# Side-chain replacements in a nanobody against YgiN

The target is the quinol monooxygenase YgiN from Actinomycetes.

Target sequence: MTEPLVLVATMVAKPGQEELVEKTLTAALPAVHAEPGCLRYALHRKAGTTGEFVMIEKWASQEALGAHMKGAAMREVGTTLAQALTGPPHLVFLDALPAGDLNAGAH

Starting nanobody sequence: QLQLVESGGGLVQAGGSMRLSCAASGFNDNYEYGWHRQAPGKQRELVAKIWVDWTSYDDSVKGRFTISRDNTKNTVYLQMNSLKVEDTAVYYCAAKDMVEARPKTYWGQGTQVTVSS

In silico complex, binder last:
Amino acid sequence: MTEPLVLVATMVAKPGQEELVEKTLTAALPAVHAEPGCLRYALHRKAGTTGEFVMIEKWASQEALGAHMKGAAMREVGTTLAQALTGPPHLVFLDALPAGDLNAGAH
Amino acid sequence: QLQLVESGGGLVQAGGSMRLSCAASGFNDNYEYGWHRQAPGKQRELVAKIWVDWTSYDDSVKGRFTISRDNTKNTVYLQMNSLKVEDTAVYYCAAKDMVEARPKTYWGQGTQVTVSS
């Protein structure tokens, strides 16, 4: 039984690299959205900051996420992000607790 | 199949250098690799870890030890310089899938490092 995966990835740009990180992530969105099993890949900036970015993601399966991480889009951005981020992306995997309205209470 | 095999341990004088190798057959870029060590009667402790190009070190080894990875050989290294007697331990290579929701940690068999005074 394969369950969709939901995760939050937080990325902190080095001082002076904020625009580079934003542009790099933004440019990758079309390719990632086209990847098999990409259900959500939504770029955010932490409110009140210039360089703290959050990707809210949903993938159809563990296999789809694994393919994404090895895929061309992530290879293309990976070198830039390794140089421009203060450390590795922080990944938090989430278990859904759906309740209430099917749209509002489910991700 | 996924397998970690350490090599390069042995006897070295204090102040000397040694490089440990970990052959990481079947692993890919999604894994974080680490070196841990366990001295007799002590708990296993993290020494250094690497994911992609990000590295992290225990304070006791900063400036003396360097972790690196050669993707073409699927091998992870620990370069140990300025060795001290307190670095004596069995050193273990470890790997953890960073994109798995409930990751398994894979361990090697360990390689003994002995630093003589």
């Amino acid at each position: 039984m394969t369950e969709p995966l939901v995760l939050v990835a937080t990325m902190v740009a080095k001082p002076g690299q904020e625009e580079l990180v934003e542009k790099t992530l933004t440019a990758a969105l079309p390719a990632v959205h086209a990847e098999p099993g990409c259900l959500r890949y939504a770029l955010h900036r932490k409110a009140g900051t210039t360089g703290e970015f959050v990707m809210i993601e949903k993938w159809a399966s563990q296999e789809a996420l694994g393919a994404h991480m090895k895929g061309a889009a992530m290879r293309e951005v990976g070198t830039t992000l390794a140089q421009a981020l203060t450390g590795p992306p922080h990944l938090v995997f989430l278990d859904a607790l759906p309740a209430g309205d099917l749209n509002a209470g489910a991700h | 199949q996924l397998q970690l095999v350490e090599s390069g341990g042995g006897l070295v004088q204090a102040g000397g250098s040694m490089r440990l190798s970990c052959a990481a057959s079947g692993f890919n870029d999604n894994y974080e690799y680490g070196w841990h060590r366990q001295a007799p009667g002590k708990q296993r402790e993290l020494v250094a870890k690497i994911w992609v190009d990000w590295t992290s070190y225990d304070d006791s080894v900063k400036g003396r030890f360097t972790i690196s990875r050669d993707n073409t050989k699927n091998t992870v290294y620990l370069q140990m310089n300025s060795l001290k007697v307190e670095d004596t331990a069995v050193y273990y290579c470890a790997a953890k899938d960073m994109v798995e929701a409930r990751p398994k940690t894979y361990w090697g068999q360990g390689t003994q490092v002995t630093v003589s005074s």

All structures and effects on binding described here come from a predictive model, and none has been measured in the laboratory.

## The CDR3 and CDR1 loops

The first mutant changes Glu100 to Asp in the binder's CDR3 (numbering is sequential along each chain) and is predicted to improve binding. The model cannot place the starting nanobody reliably, whereas the mutant settles with Asp100 against Gln62, in a helix of the target. Asp keeps the negative charge and is one methylene shorter, which may fit the loop more easily against this helix, although there are no earlier contacts to compare. This mutant becomes the parent, the design on which further replacements are made.

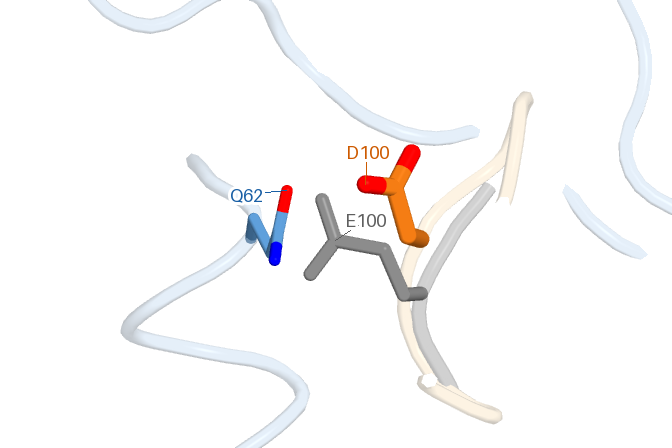
Glu100 to Asp beside target Gln62, with the old side chain in gray, the new one in orange and the target in blue. Here and below, any dashes link polar atoms that lie close in one sampled model; the description keeps to bonds found in a majority of the models.

Changing Asp29 to Trp in CDR1 gives a predicted loss. In the parent, Asp29 lies against target Lys70, and with Trp the nanobody no longer has a dependable placement. A small acidic residue plausibly suits the neighborhood of a lysine better than a bulky, neutral indole. Asp29 stays.

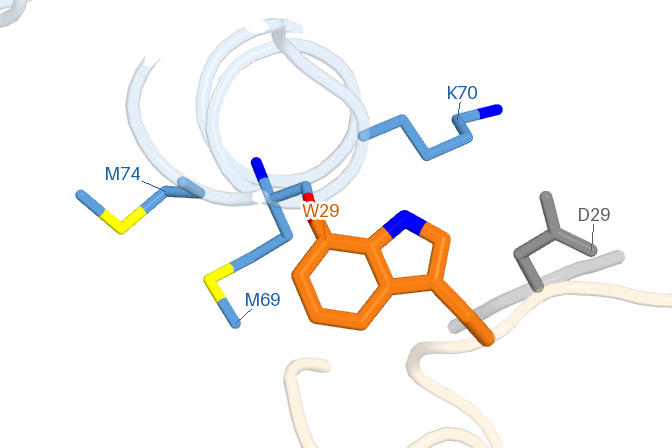
Asp29 to Trp, shown with target Met69, Lys70 and Met74.

A double mutant, Asp53 to Val in CDR2 with Ala101 to Pro in CDR3, is more likely to bind, by the model. Position 53 only grazes target Ala82 before and after. Ala101 touches target Phe93, and Pro101 keeps that contact while also reaching Leu5. The proline ring offers more nonpolar surface to these two strand residues and may stiffen the loop, but this comparison cannot divide the credit between the replacements. Both pass into the new parent.

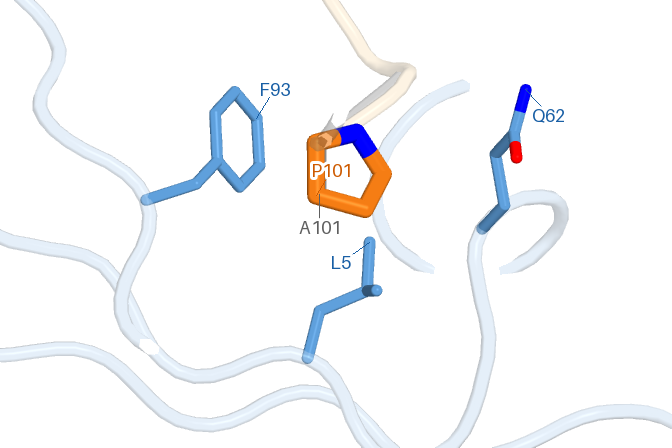
Ala101 to Pro, with Leu5, Gln62 and Phe93 of the target.

## The Met69 patch and target Asp95

With Trp51 to Asp in CDR2, predicted affinity falls. Trp51 covers a hydrophobic patch formed by target Met69, Pro88 and Leu91, while Asp51 makes no lasting contact. New interactions appear elsewhere: binder Asp29 and Asn30 form a salt bridge and a hydrogen bond, respectively, with target Lys70, and binder Trp54 meets target Leu85. They apparently do not make up for leaving a carboxylate where a ring covered nonpolar surface, and the parent is retained.

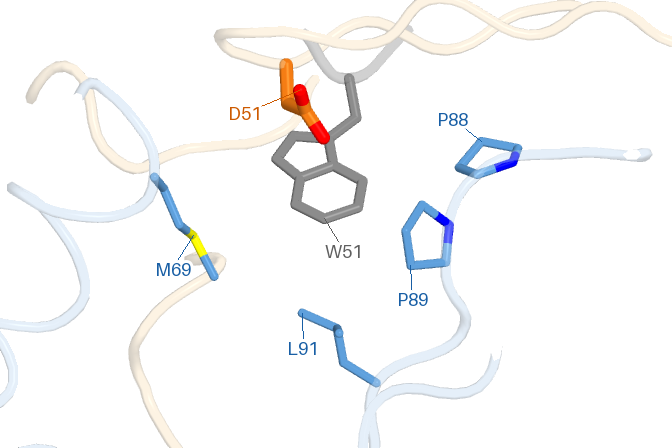
Trp51 to Asp, with target Met69, Pro88, Pro89 and Leu91.

Arg102 to Tyr in CDR3 leaves predicted binding about the same. The salt bridge from Arg102 to target Asp95 gives way to a hydrogen bond from Tyr102 to the same residue. This suggests that a long side chain able to donate a hydrogen bond can serve here without a positive charge. The parent keeps Arg102.

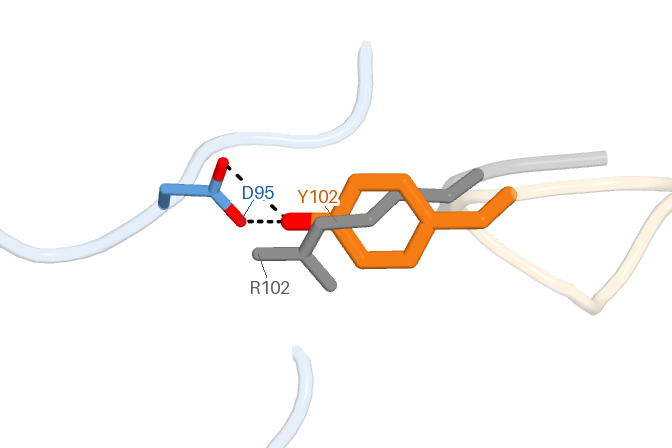
Arg102 to Tyr next to target Asp95.

The replacement of Trp51 to Phe yields a predicted gain. Phe51 keeps the contact with target Met69 but gives up Pro88 and Leu91. Around it, binder Asn30 gains a hydrogen bond to target Lys70, Val52 comes against target Arg75, and Trp54 shifts from target Ala82 to Gly78. A likely reading is that the smaller ring lets CDR2 seat better along the helical surface while still covering the methionine, which Asp does not do. Phe51 is carried forward.

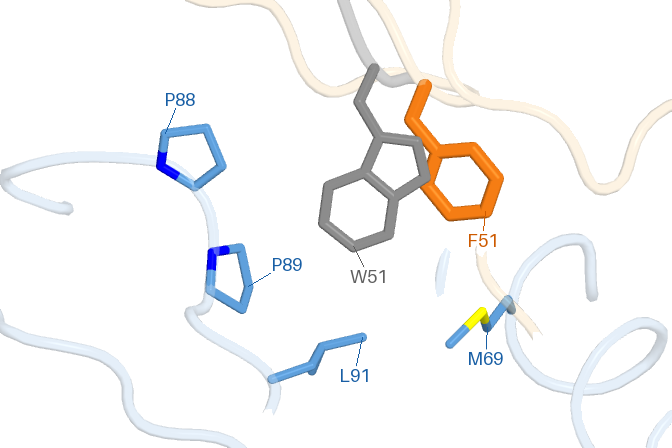
Trp51 to Phe among target residues Met69, Pro88, Pro89 and Leu91.

## The margins of the interface

Predicted affinity rises when CDR1 carries Asn28 to Ser. Neither side chain makes a persistent contact with the target, so the contacts do not explain the result. An effect on the shape of the loop bearing Asp29 and Asn30 is possible but unproven. Ser28 joins the parent.

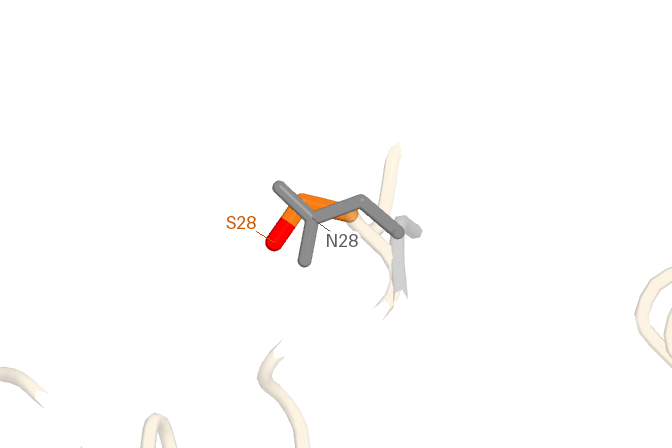
Asn28 to Ser, with no target residue near enough to be drawn.

Met98 to Phe in CDR3 is predicted to impair binding severely. Met98 only brushes target Met69, Leu91 and Phe93, whereas Phe98 presses against Met69 and Leu91. Binder Val99 also gains a contact with target Gly66, but Val52 loses target Arg75. The rigid ring may wedge into a space that flexible methionine tolerates, displacing CDR2, so closer local packing need not help the interface as a whole. The mutant is set aside.

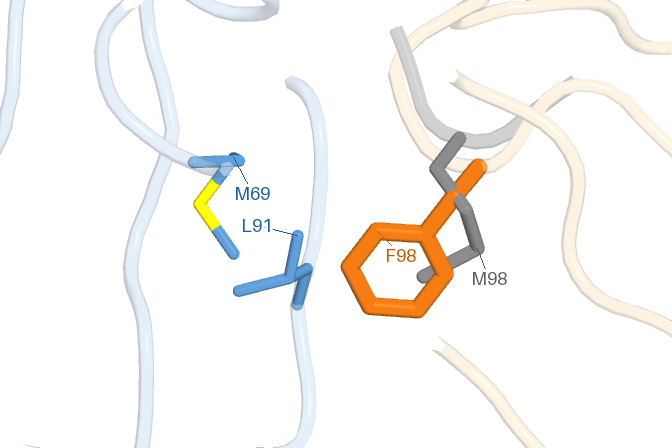
Met98 to Phe, shown with target Met69 and Leu91.

## CDR2 and the target helices

Combining Val52 to Gln in CDR2 with Arg102 to Tyr in CDR3 produces a large predicted loss. Gln52 hydrogen-bonds to the backbone of target Met69 in place of the contact between Val52 and target Arg75. Tyr102 rests against target Asp95 and hydrogen-bonds to it, replacing the salt bridge. Binder Trp54 moves from target Gly78 to Leu81 and Ala82, while Asn30 loses its hydrogen bond to target Lys70 and Ser56 leaves target Pro88. Because Tyr102 alone makes little difference in an earlier parent, Gln52 is the likelier cause, though it is not tested by itself. Neither replacement is kept.

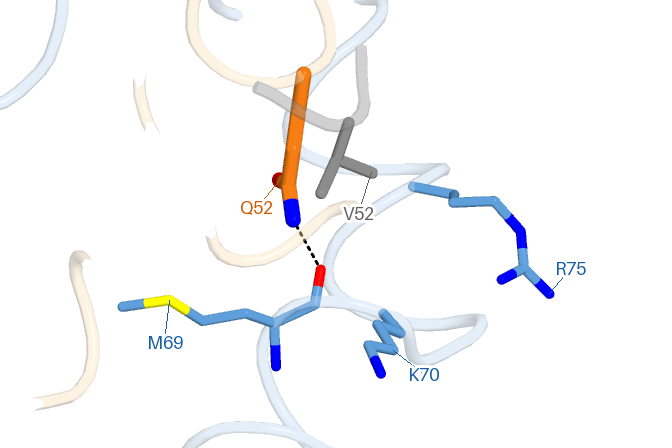
Val52 to Gln, with Met69, Lys70 and Arg75 of the target.

Val53 to Asp, which restores the starting residue, makes the nanobody much less likely to bind, by the model. In the current parent Val53 sits on target Gly78, where the lack of a side chain leaves room for close approach to the helix. Asp53 instead forms a salt bridge with target Arg75. Binder Val52 loses that arginine, and Trp54 again trades target Gly78 for Leu81 and Ala82. The new charge pair seems to be worth less than the nonpolar fit it disrupts. This single replacement supports a role for Val53 in its own right, and the valine remains.

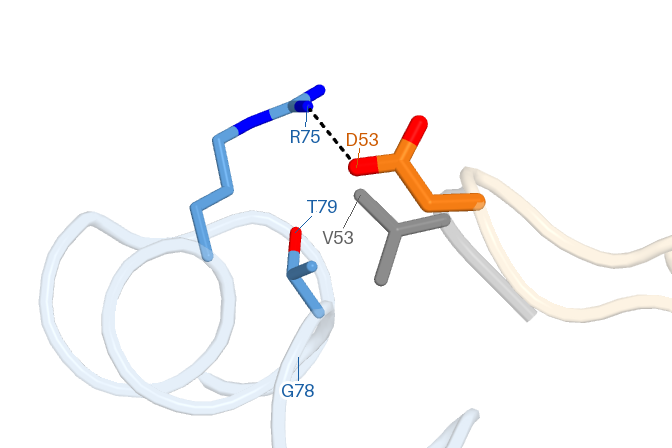
Val53 to Asp beside target Arg75, Gly78 and Thr79.

On reverting Phe51 to Trp, predicted affinity falls sharply. The indole regains target Pro88 and Leu91 alongside Met69, binder Val53 and Trp54 both reach target Ala82, and Trp54 also meets target Gly87. However, the hydrogen bond from Asn30 to target Lys70 disappears, as do the contacts of Val52 and Val53 with target Arg75 and Gly78. The exchange therefore favors Phe in both directions, probably because the seating of the whole loop matters more than the reach of this ring. Phe51 is retained.

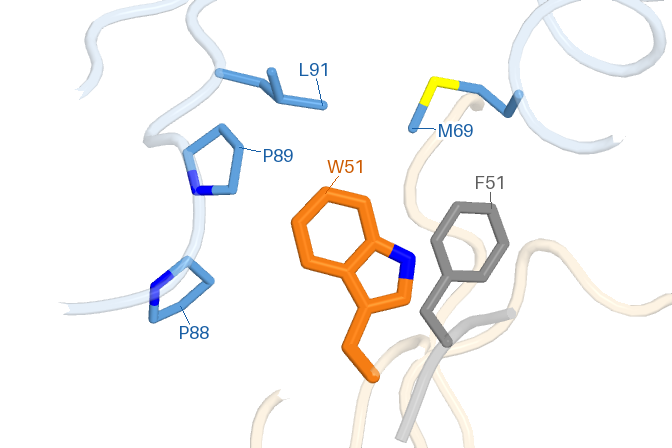
Phe51 to Trp, shown with target Met69, Pro88, Pro89 and Leu91.

## Strand and loop contacts and the neighboring helical surface

The reversion of Pro101 to Ala brings a large predicted loss. Pro101 lies across target Leu5 and Phe93, and without it the model finds no reliable arrangement of the complex. Alanine offers less hydrophobic surface and more backbone freedom, either of which could be responsible. Both halves of the earlier double mutant thus matter individually in this parent, which keeps Pro101.

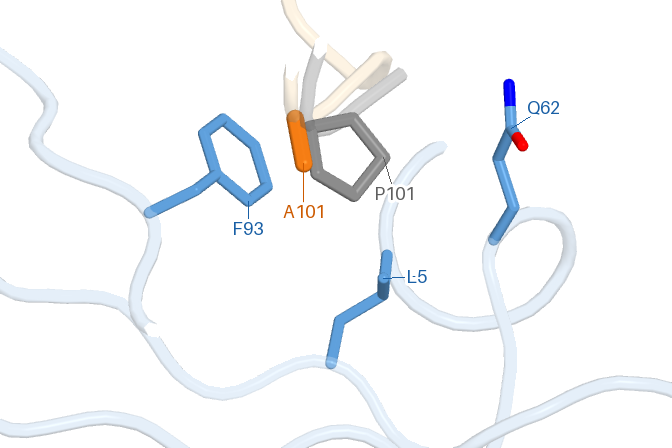
Pro101 to Ala near target Leu5, Gln62 and Phe93.

Thr55 to Asp in CDR2 is predicted to impair binding greatly. Both side chains make only glancing contact with target Pro88, so the direct contacts say little about why. Nearby, binder Val52 loses target Arg75, and Trp54 picks up target Leu81 and Ala82. The resemblance to the Asp53 mutant suggests that added charge, or the loss of a β-branched residue, shifts the loop. Thr55 stays in place.

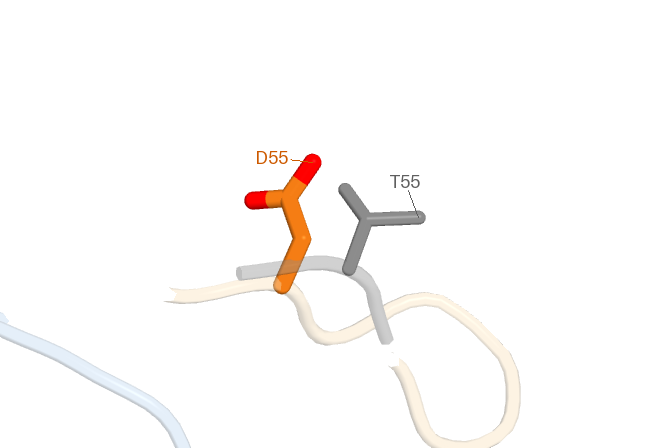
Thr55 to Asp, with no target residue close enough to appear.

The Arg102 to Lys mutant is less likely to bind, by the model. Lys102 keeps the positive charge but only skims target Asp95, and the salt bridge is gone. Binder Val99 also loses its contact with target Gln62. Taken with the tyrosine result, this implies that reach and hydrogen-bond geometry count for more than charge alone. The parent is unchanged.

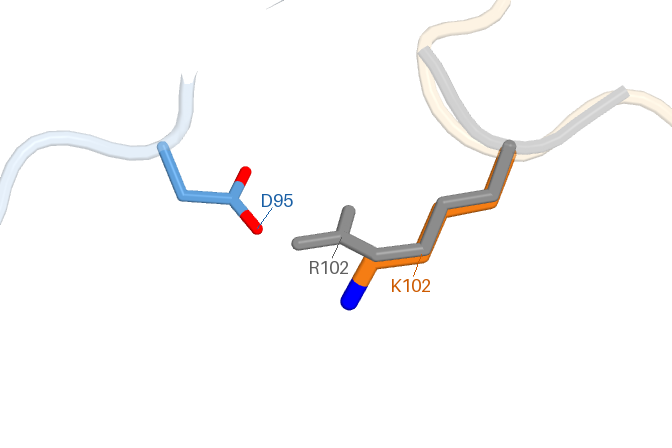
Arg102 to Lys, shown with target Asp95.

A steep fall in predicted affinity follows Val52 to Tyr. Where Val52 leans on target Arg75, Tyr52 makes only marginal contact with target Met69. Binder Trp54 gains target Ala82, but all three loops lose something: Asn30 its hydrogen bond to target Lys70, Ser56 its contact with target Pro88, and Val99 its contact with target Gln62. Tyr and Gln are both longer and more polar than Val, which points to a site suited to a compact nonpolar residue. The replacement is dropped.

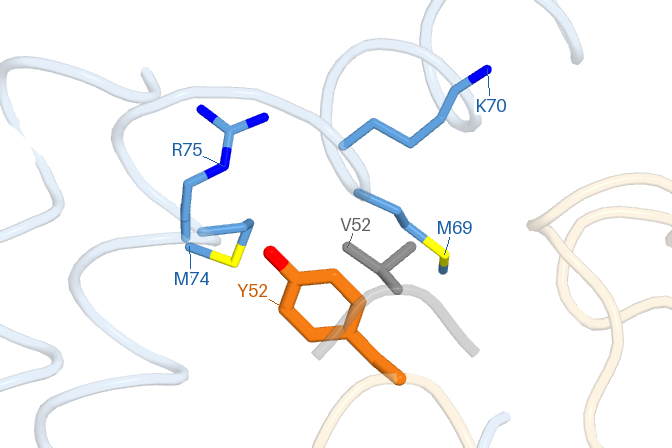
Val52 to Tyr, with target Met69, Lys70, Met74 and Arg75.

Pro101 to Val leaves the nanobody far less likely to bind, by the model. The parent's contact with target Leu5 and Phe93 gives way to a complex too uncertain to interpret. Since valine is hydrophobic and close to proline in size, yet fares poorly as alanine does, the shape of the ring or its restraint of the backbone is probably what counts. Pro101 is kept.

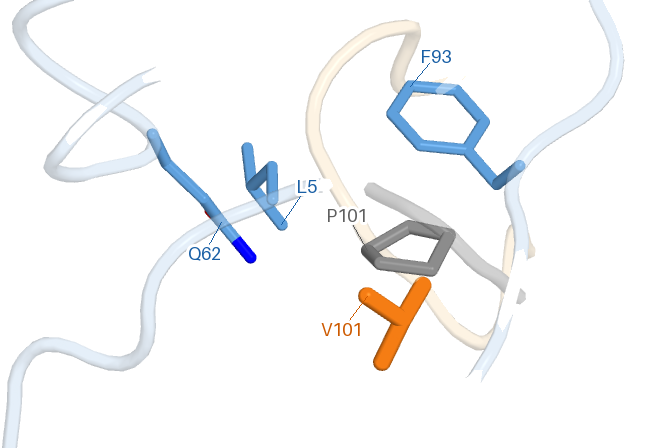
Pro101 to Val laid onto the parent's pose, with target Leu5, Gln62 and Phe93.

Arg102 to Asn results in a predicted loss. The salt bridge to target Asp95 disappears, and Asn102 finds no stable partner on the target. Asparagine can donate hydrogen bonds but is presumably too short to deliver one here. Of the residues tried at this position, the model prefers Arg and Tyr, the two that engage Asp95, and Arg102 remains.

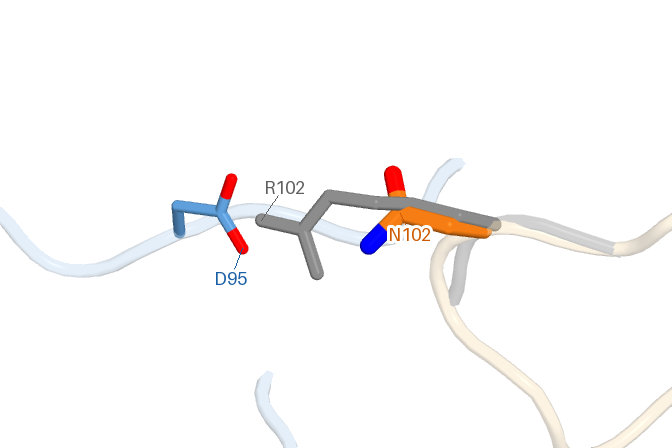
Arg102 to Asn, with Asp95 of the target.

Asp29 to Trp, now made on the current parent, is predicted to impair binding severely. As before, a design in which Asp29 rests against target Lys70 becomes one that the model cannot dock with confidence. The intervening replacements evidently do not make this site tolerant of a large aromatic residue, and Asp29 is retained.

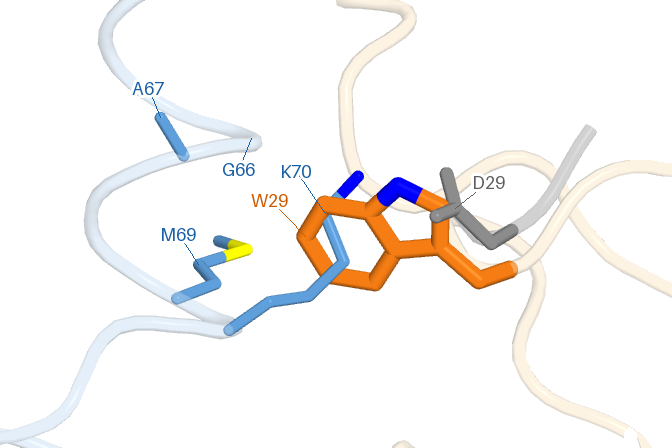
Asp29 to Trp laid onto the parent's pose, with target Gly66, Ala67, Met69 and Lys70.

## The interface as a whole

The best design overall is the parent established by Asn28 to Ser, which also carries Trp51 to Phe, Asp53 to Val, Glu100 to Asp and Ala101 to Pro. By the model it is far more likely to bind than the starting nanobody, although its interface is predicted with only moderate confidence.

Final nanobody sequence: QLQLVESGGGLVQAGGSMRLSCAASGFSDNYEYGWHRQAPGKQRELVAKIFVVWTSYDDSVKGRFTISRDNTKNTVYLQMNSLKVEDTAVYYCAAKDMVDPRPKTYWGQGTQVTVSS

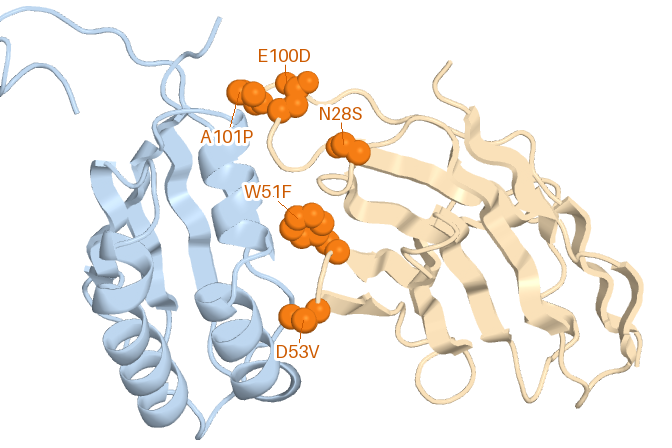
The final complex, with the target in pale blue, the binder in pale orange and the side chains that differ from the start as orange spheres.

The predictions favor a largely nonpolar interface built from CDR2 and CDR3, supported by polar contacts. In CDR2, Phe51 supplies a medium-sized aromatic ring for target Met69, and the compact Val52 and Val53 fit against target Arg75 and Gly78. Binder Trp54 spans target Gly78, Leu85, Pro88 and Pro89, with Ser56 also on Pro88, although neither position is varied. In CDR3, the likewise unvaried Val99 meets target Gln62, Leu65 and Met69. Asp is preferred to Glu at position 100, Pro101 is strongly favored opposite target Leu5 and Phe93, and position 102 calls for a long hydrogen-bond donor, Arg or Tyr, that reaches target Asp95. In CDR1, the small polar Asp29 and Asn30 attend target Lys70, and Ser is preferred to Asn at position 28 for reasons the contacts do not reveal.

The predictions disfavor aromatic bulk at binder positions 29, 52 and 98, Trp at 51, Asp at 51, 53 or 55, Ala or Val at 101, and Lys or Asn at 102. A new salt bridge or tighter packing at one residue tends to bring a predicted loss when it comes at the expense of the fit of CDR2 against target Arg75 and Gly78.